# Nanobody substitutions against a RelE/ParE family toxin

A largely helical protein surface that mixes hydrophobic side chains with acids and amides poses a chemical problem: a binder must cover the former without stripping the latter of their hydrogen bonds. Here that surface belonged to a type II toxin-antitoxin system RelE/ParE family toxin from a Spirochaetaceae bacterium, and the binder was a nanobody. All structures and outcomes were predicted by computation rather than measured.

Target sequence: MIRIIWSTIAAQDLDDIVSWILDNHSTRQAESFVNTIDAEVQQLLQQPQSGRVIPELERQNITKYHELVLPPWRLFYTIDSDQVLIHAVIDGKRNIEDVLLRRNIR

Starting nanobody: QVQLQESGGGLVQAGGSLRLSCAVSGIPVNANAKYWYRQAPGKQRELVAIILSRGSTVYADSAKGRFTISRDNTKNTVYLQMDNLKPEDTAVYYCNAYYDGRDYWGQGTQVTVSS

A model of the two together, with the target as the first chain:
């Protein structure tokens, strides 16, 4: 059975985003974001391959990284046997290769 | 079959403390985020605190420094510890979750803070 594992850094990403939305927008927008994340991650328990392969990496024949696109955010994950490993939740404008490299994500 | 049931409200003097509980049934308490809201007479319902599925917590400005949201996975219960209560905290407090496309709300528990 599938398990969802958040890296420490990805968990921090999520906390920072929720706090930022509360500080800069509204409680309604923060609630909507949190509920969307919960729903999308729960979908991965049923269909871990449902996120698309990250296009930037696919062009380089690197296909192990998947994403959920939750504008303006991107959630990056890999699948290892019965585990979904969430590596990052970042602004879609950021360079994904830089993020993965700086976080020593394999 | 998902149900939320609040308890722990009551009358308390200003400066006092209360601990609210939200018993969760039908889903694990850590399956998704849980929310505490409150609604004072004549006012709109407002967010108080969030506990994320991973267990980290986020607070509205009115709650920061005075209220603490937590949970106990073995009792399948969410808590709101409220300290240094003020008359403006007087409200009905609601536990809330969004699961499988639906909102779930408890019945609410009344908190009354006298001066």
């Amino acid at each position: 059975m599938i398990r969802i594992i958040w890296s420490t850094i990805a968990a921090q990403d999520l906390d920072d985003i929720v706090s930022w939305i509360l500080d800069n927008h509204s409680t309604r927008q923060a609630e909507s974001f949190v509920n969307t994340i919960d729903a999308e991650v729960q979908q991965l328990l049923q269909q871990p391959q449902s996120g698309r392969v990250i296009p930037e990496l696919e062009r380089q024949n690197i296909t192990k990284y998947h994403e959920l696109v939750l504008p303006p955010w991107r959630l990056f994950y890999t699948i290892d046997s019965d585990q979904v490993l969430i590596h990052a939740v970042i602004d879609g404008k950021r360079n994904i290769e830089d993020v993965l490299l700086r976080r020593n994500i394999r | 079959q998902v149900q939320l049931q609040e308890s722990g409200g009551g009358l308390v003097q200003a400066g006092g403390s209360l601990r609210l509980s939200c018993a969760v049934s039908g889903i694990p308490v850590n399956a998704n985020a849980k929310y505490w809201y409150r609604q004072a007479p004549g006012k709109q319902r407002e967010l108080v605190a969030i506990i994320l599925s991973r267990g980290s917590t986020v607070y509205a400005d009115s709650a920061k420094g005075r209220f603490t949201i937590s949970r106990d996975n073995t009792k399948n219960t969410v808590y709101l510890q409220m300290d240094n209560l003020k008359p403006e905290d007087t409200a009905v407090y609601y536990c809330n979750a969004y699961y499988d496309g639906r909102d779930y709300w408890g019945q609410g528990t009344q908190v009354t803070v006298s001066s």

Numbering is sequential along each chain and follows no antibody scheme. Each round made substitutions in the template, the best nanobody so far, and was judged against it.

## 1. Position 99

The first substitution was Y to W at position 99, where the CDR3 tyrosine grazed target Q42. The prediction marked it a heavy loser for binding, and the template stayed. No reliable binding arrangement emerged, a result that so marginal a contact did not explain.

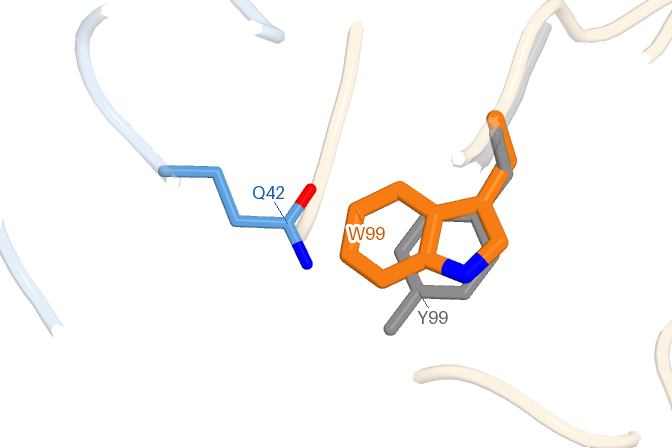
Y to W at position 99, laid onto the earlier pose near target Q42, with the old side chain gray, the new one orange and target residues blue. Only one of the repeated predictions is pictured each time, with dashes for its possible hydrogen bonds; the text follows the consensus of the predictions, so the two can differ.

## 2. Position 54

R to I at position 54 replaced a CDR2 arginine that lay against target W6, A11 and L14, hydrogen-bonded to the A11 backbone and formed a salt bridge with D15. Predicted engagement intensified, and the variant became the template. Isoleucine kept the packing without either polar bond, suggesting that this patch chiefly rewarded hydrophobic fit.

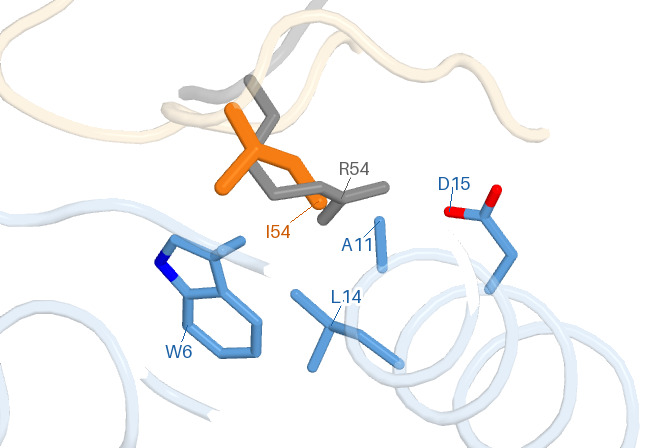
R to I at position 54, with target W6, A11, L14 and D15.

## 3. Positions 99 and 101

Y to W at position 99 was paired with G to D at position 101; neither CDR3 residue had touched the target consistently. The variant was modelled as a far worse binder than the template and was dropped. The new residues found no steady partners, but the nanobody shifted. Its I50, L52 and S53 gained packing with target L22, V18 and D38, respectively, while CDR1 lost contacts with target D38 and N35, apparently a poor trade.

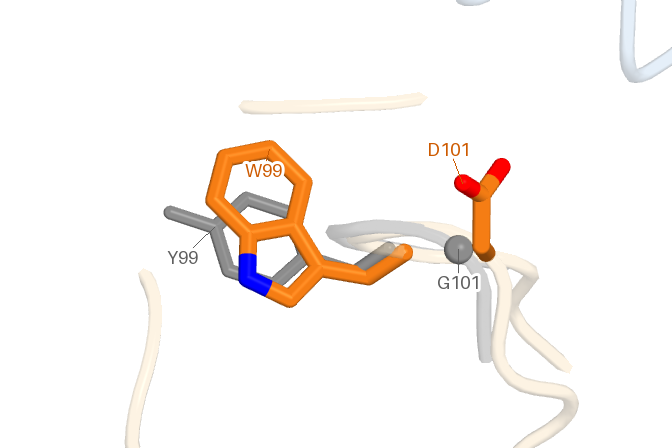
Y to W at position 99 and G to D at position 101, with the old binder laid onto the new pose.

## 4. Positions 54 and 98

This round combined I to T at position 54 with Y to Q at position 98. The isoleucine had contacted target W6, A11 and L14, and the CDR3 tyrosine target N35. Predicted binding was severely impaired, and neither was kept. Glutamine still met target N35, but threonine missed L14. Binder Y37 gained packing with target E31, while binder N32 left target D38. Reduced hydrophobic coverage may have contributed, although neither substitution was isolated.

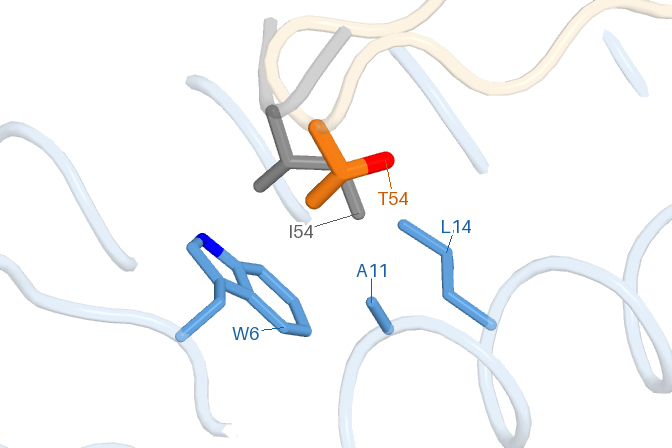
I to T at position 54, with target W6, A11 and L14.

## 5. Positions 35 and 53

Y to S at position 35 accompanied S to A at position 53. The CDR1 tyrosine had rested against target E31 and hydrogen-bonded to target N35; the CDR2 serine had hydrogen-bonded to target D38. The variant was expected to lose much of its affinity and was discarded. It could not be placed confidently, plausibly because both hydrogen bonds and an aromatic surface were sacrificed together.

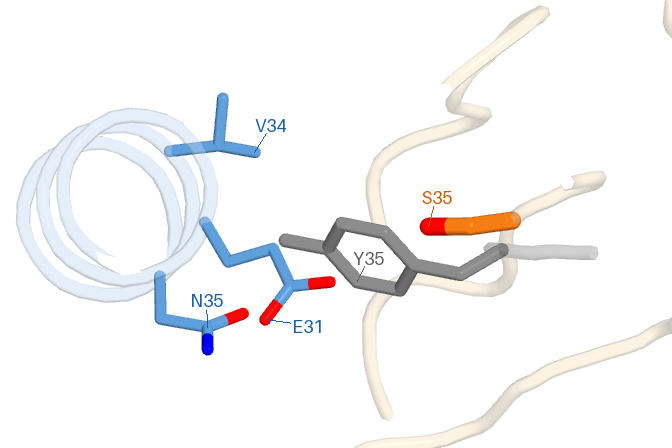
Y to S at position 35, with target E31, V34 and N35.

## 6. Positions 35 and 96

Y to K at position 35 and N to R at position 96 replaced the same tyrosine and a CDR3 asparagine that brushed target E31. The pair was a predicted loser by a wide margin, leaving the template unchanged. No dependable pose resulted, so positive charge near target E31 seemingly could not compensate for the missing ring.

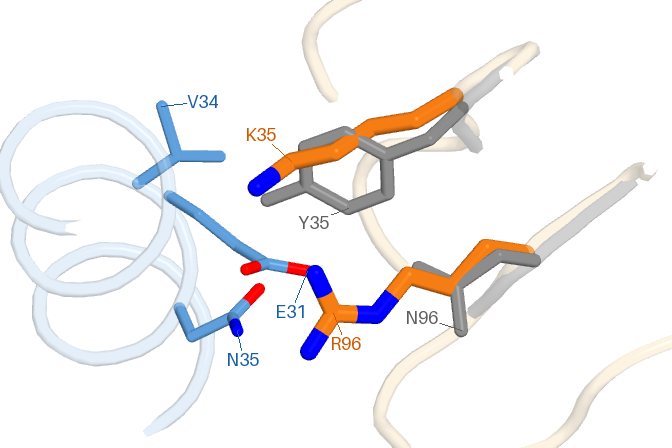
Y to K at position 35 and N to R at position 96, laid onto the earlier pose with target E31, V34 and N35.

## 7. Position 50

I to R at position 50 altered a CDR2 residue in light contact with target V18. Computed engagement faded sharply, and isoleucine was retained. The binding geometry became uncertain, perhaps because a long, charged side chain was hard to accommodate beside a hydrophobic stretch of helix.

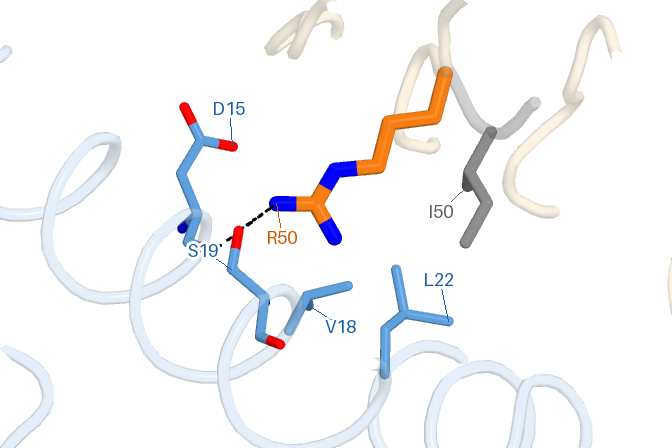
I to R at position 50, with target D15, V18, S19 and L22.

## 8. Position 35

Y to N at position 35, made alone, exchanged the partner of target E31 and N35. The variant was predicted to bind far worse than the template and was set aside. Asparagine, probably too short, made no lasting contact. The pose moved, and binder S56 lost its hydrogen bond to target D15, although binder Y37 gained packing with target E31.

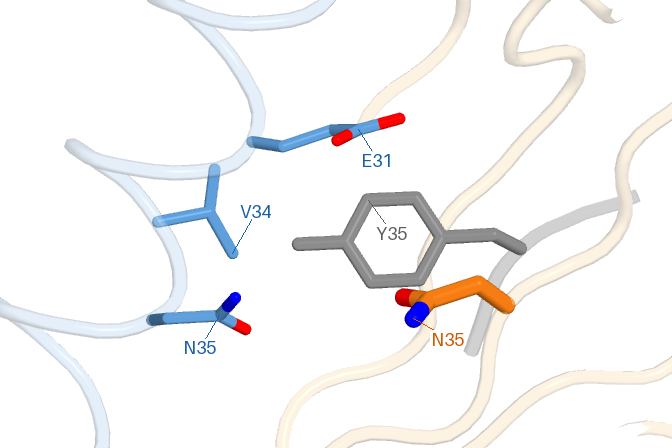
Y to N at position 35, with target E31, V34 and N35.

## 9. Positions 35 and 98

Y to T at position 35 and Y to I at position 98 put branched side chains in place of both tyrosines contacting target N35. Modelled binding was greatly impaired, and the template stood. No convincing complex formed, consistent with a need for tyrosine's reach at position 35, though the two effects were inseparable.

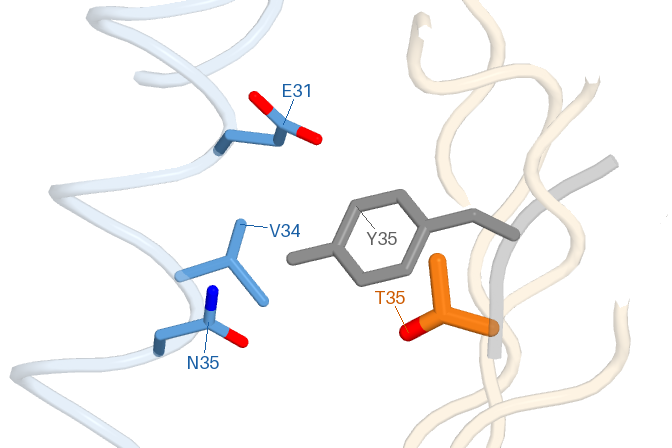
Y to T at position 35, with target E31, V34 and N35.

## 10. Positions 33 and 98

A to M at position 33 came with Y to H at position 98. The CDR1 alanine's backbone had hydrogen-bonded to target D38, and the tyrosine had leaned on target N35. A large loss of affinity was predicted, and both were rejected. Methionine reached target V34 and histidine still touched N35, but the backbone bond vanished, as did binder N32's contact with target D38. Added bulk may have displaced CDR1.

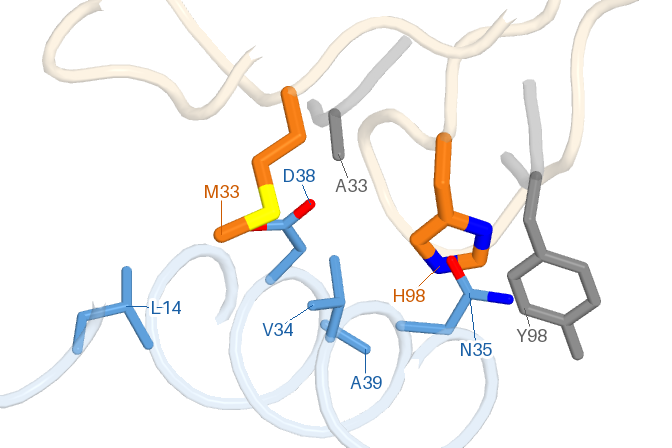
A to M at position 33 and Y to H at position 98, with target L14, V34, N35, D38 and A39.

## 11. Position 54

I to H at position 54 changed the residue covering target W6, A11 and L14. Computation made it a decisive loser for binding, so isoleucine remained. The variant had no trustworthy pose; a polar, rigid ring presumably fitted this patch less well than an aliphatic chain.

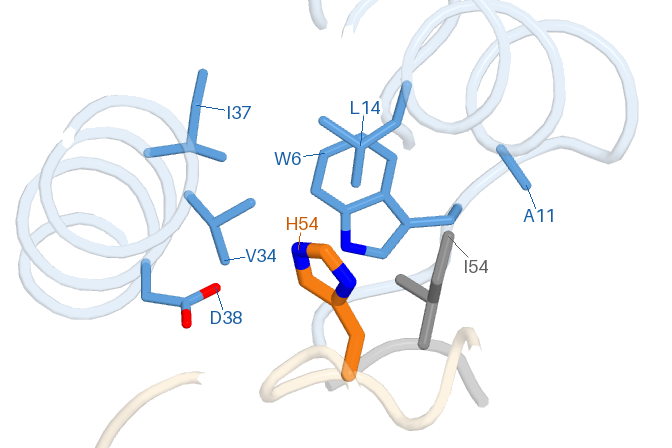
I to H at position 54, with target W6, A11, L14, V34, I37 and D38.

## 12. Positions 32 and 96

N to Y at position 32 was combined with N to T at position 96. The CDR1 asparagine had lain against target D38, and the CDR3 one had skimmed target E31. Predicted engagement strengthened, and both entered the template. Tyrosine spanned target D38 and Q42, whereas threonine had no steady partner. The ring's broader coverage was a plausible cause, but neither substitution was tested alone.

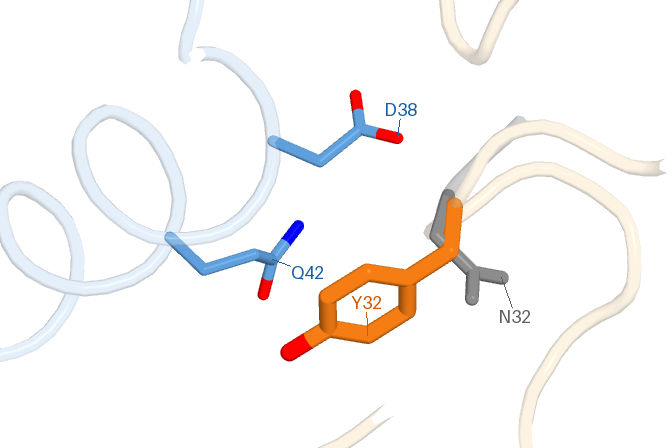
N to Y at position 32, with target D38 and Q42.

## 13. Position 58

V to F at position 58 enlarged a CDR2 residue resting on target V18 and L22. The variant was a better predicted binder than the template and replaced it. Phenylalanine kept both contacts and added target D15 and S19, probably burying more of successive helical turns. Binder D61 also no longer lay near target D23, which may have eased repulsion.

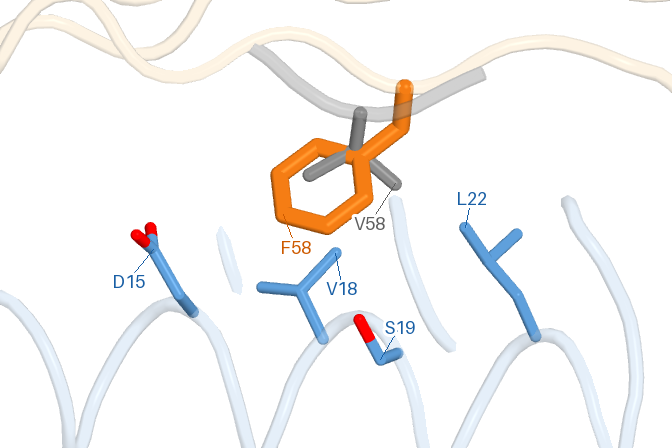
V to F at position 58, with target D15, V18, S19 and L22.

## 14. Position 52

L to W at position 52 enlarged a CDR2 residue resting on target L14 and V34. Computed binding was strongly impaired, and leucine stayed. Tryptophan additionally reached target F33, I37 and D38, and binder Y37, L47 and I50 found new contacts. However, binder Y32 lost target D38 and Q42, and binder L47 lost target T27. The indole likely made room for itself at the expense of the surrounding fit.

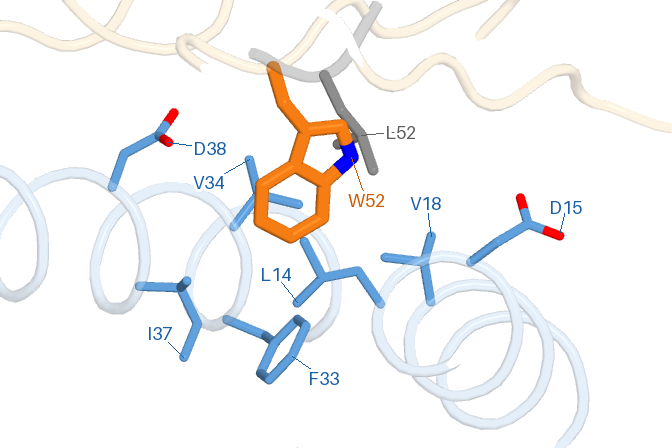
L to W at position 52, with target L14, D15, V18, F33, V34, I37 and D38.

## 15. Positions 33 and 98

A to F at position 33 and Y to D at position 98 changed the backbone partner of target D38 and a packing partner of target N35. Affinity was expected to fall steeply, and neither was carried forward. No pose could be assigned with confidence. Crowding in CDR1, an extra carboxylate facing an acidic helix, or both could have been responsible.

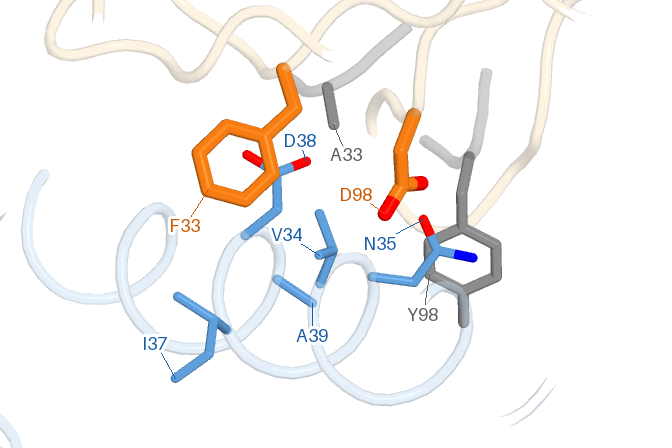
A to F at position 33 and Y to D at position 98, with target V34, N35, I37, D38 and A39.

## 16. Position 53

S to M at position 53 replaced a serine that, in this template, only grazed target D38. The variant was predicted to keep roughly the affinity of the template, which was retained. Methionine met target W6 and V41, but the cost of ordering a flexible chain may have offset that packing.

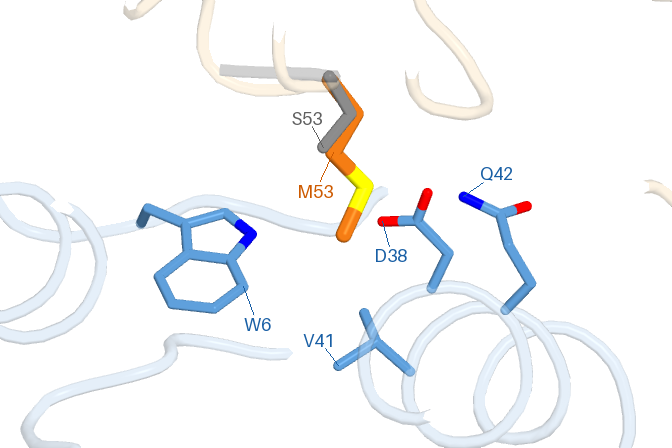
S to M at position 53, with target W6, D38, V41 and Q42.

## The best design and what the target favored

The best design came from round 13 and carried Y32, I54, F58 and T96. Its interface was confidently modelled, and its predicted binding was far better than that of the starting nanobody.

Final nanobody: QVQLQESGGGLVQAGGSLRLSCAVSGIPVNAYAKYWYRQAPGKQRELVAIILSIGSTFYADSAKGRFTISRDNTKNTVYLQMDNLKPEDTAVYYCTAYYDGRDYWGQGTQVTVSS

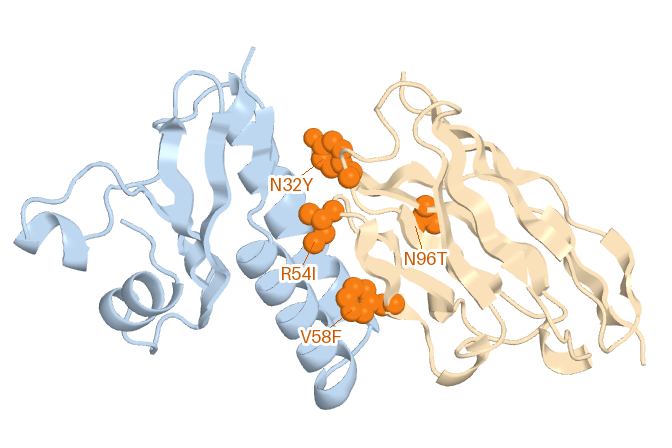
The final complex, with the target pale blue, the binder pale orange and side chains that differ from the start as orange spheres.

The predictions favored a hydrophobic CDR2: isoleucine at 54 against target W6, A11 and L14, leucine at 52 against target L14 and V34, and phenylalanine at 58 along the target helix from D15 to L22. The polar helical face suited tyrosines, most clearly at 35, against target E31 and N35. Those at 32, over target D38 and Q42, and at 98, over target N35, were supported only by paired substitutions. Hydrogen bonds from binder Y37, S56 and the A33 backbone served target E31, D15 and D38, respectively, while framework L47 covered target T27.

The predictions disfavored replacing binder Y35, placing arginine at 50 or polar residues at 54, and introducing tryptophan at 52 or 99. Enlarging position 33 while replacing binder Y98 also fared poorly. Added bulk was favored only where it extended the packing and left the CDR1 contacts intact.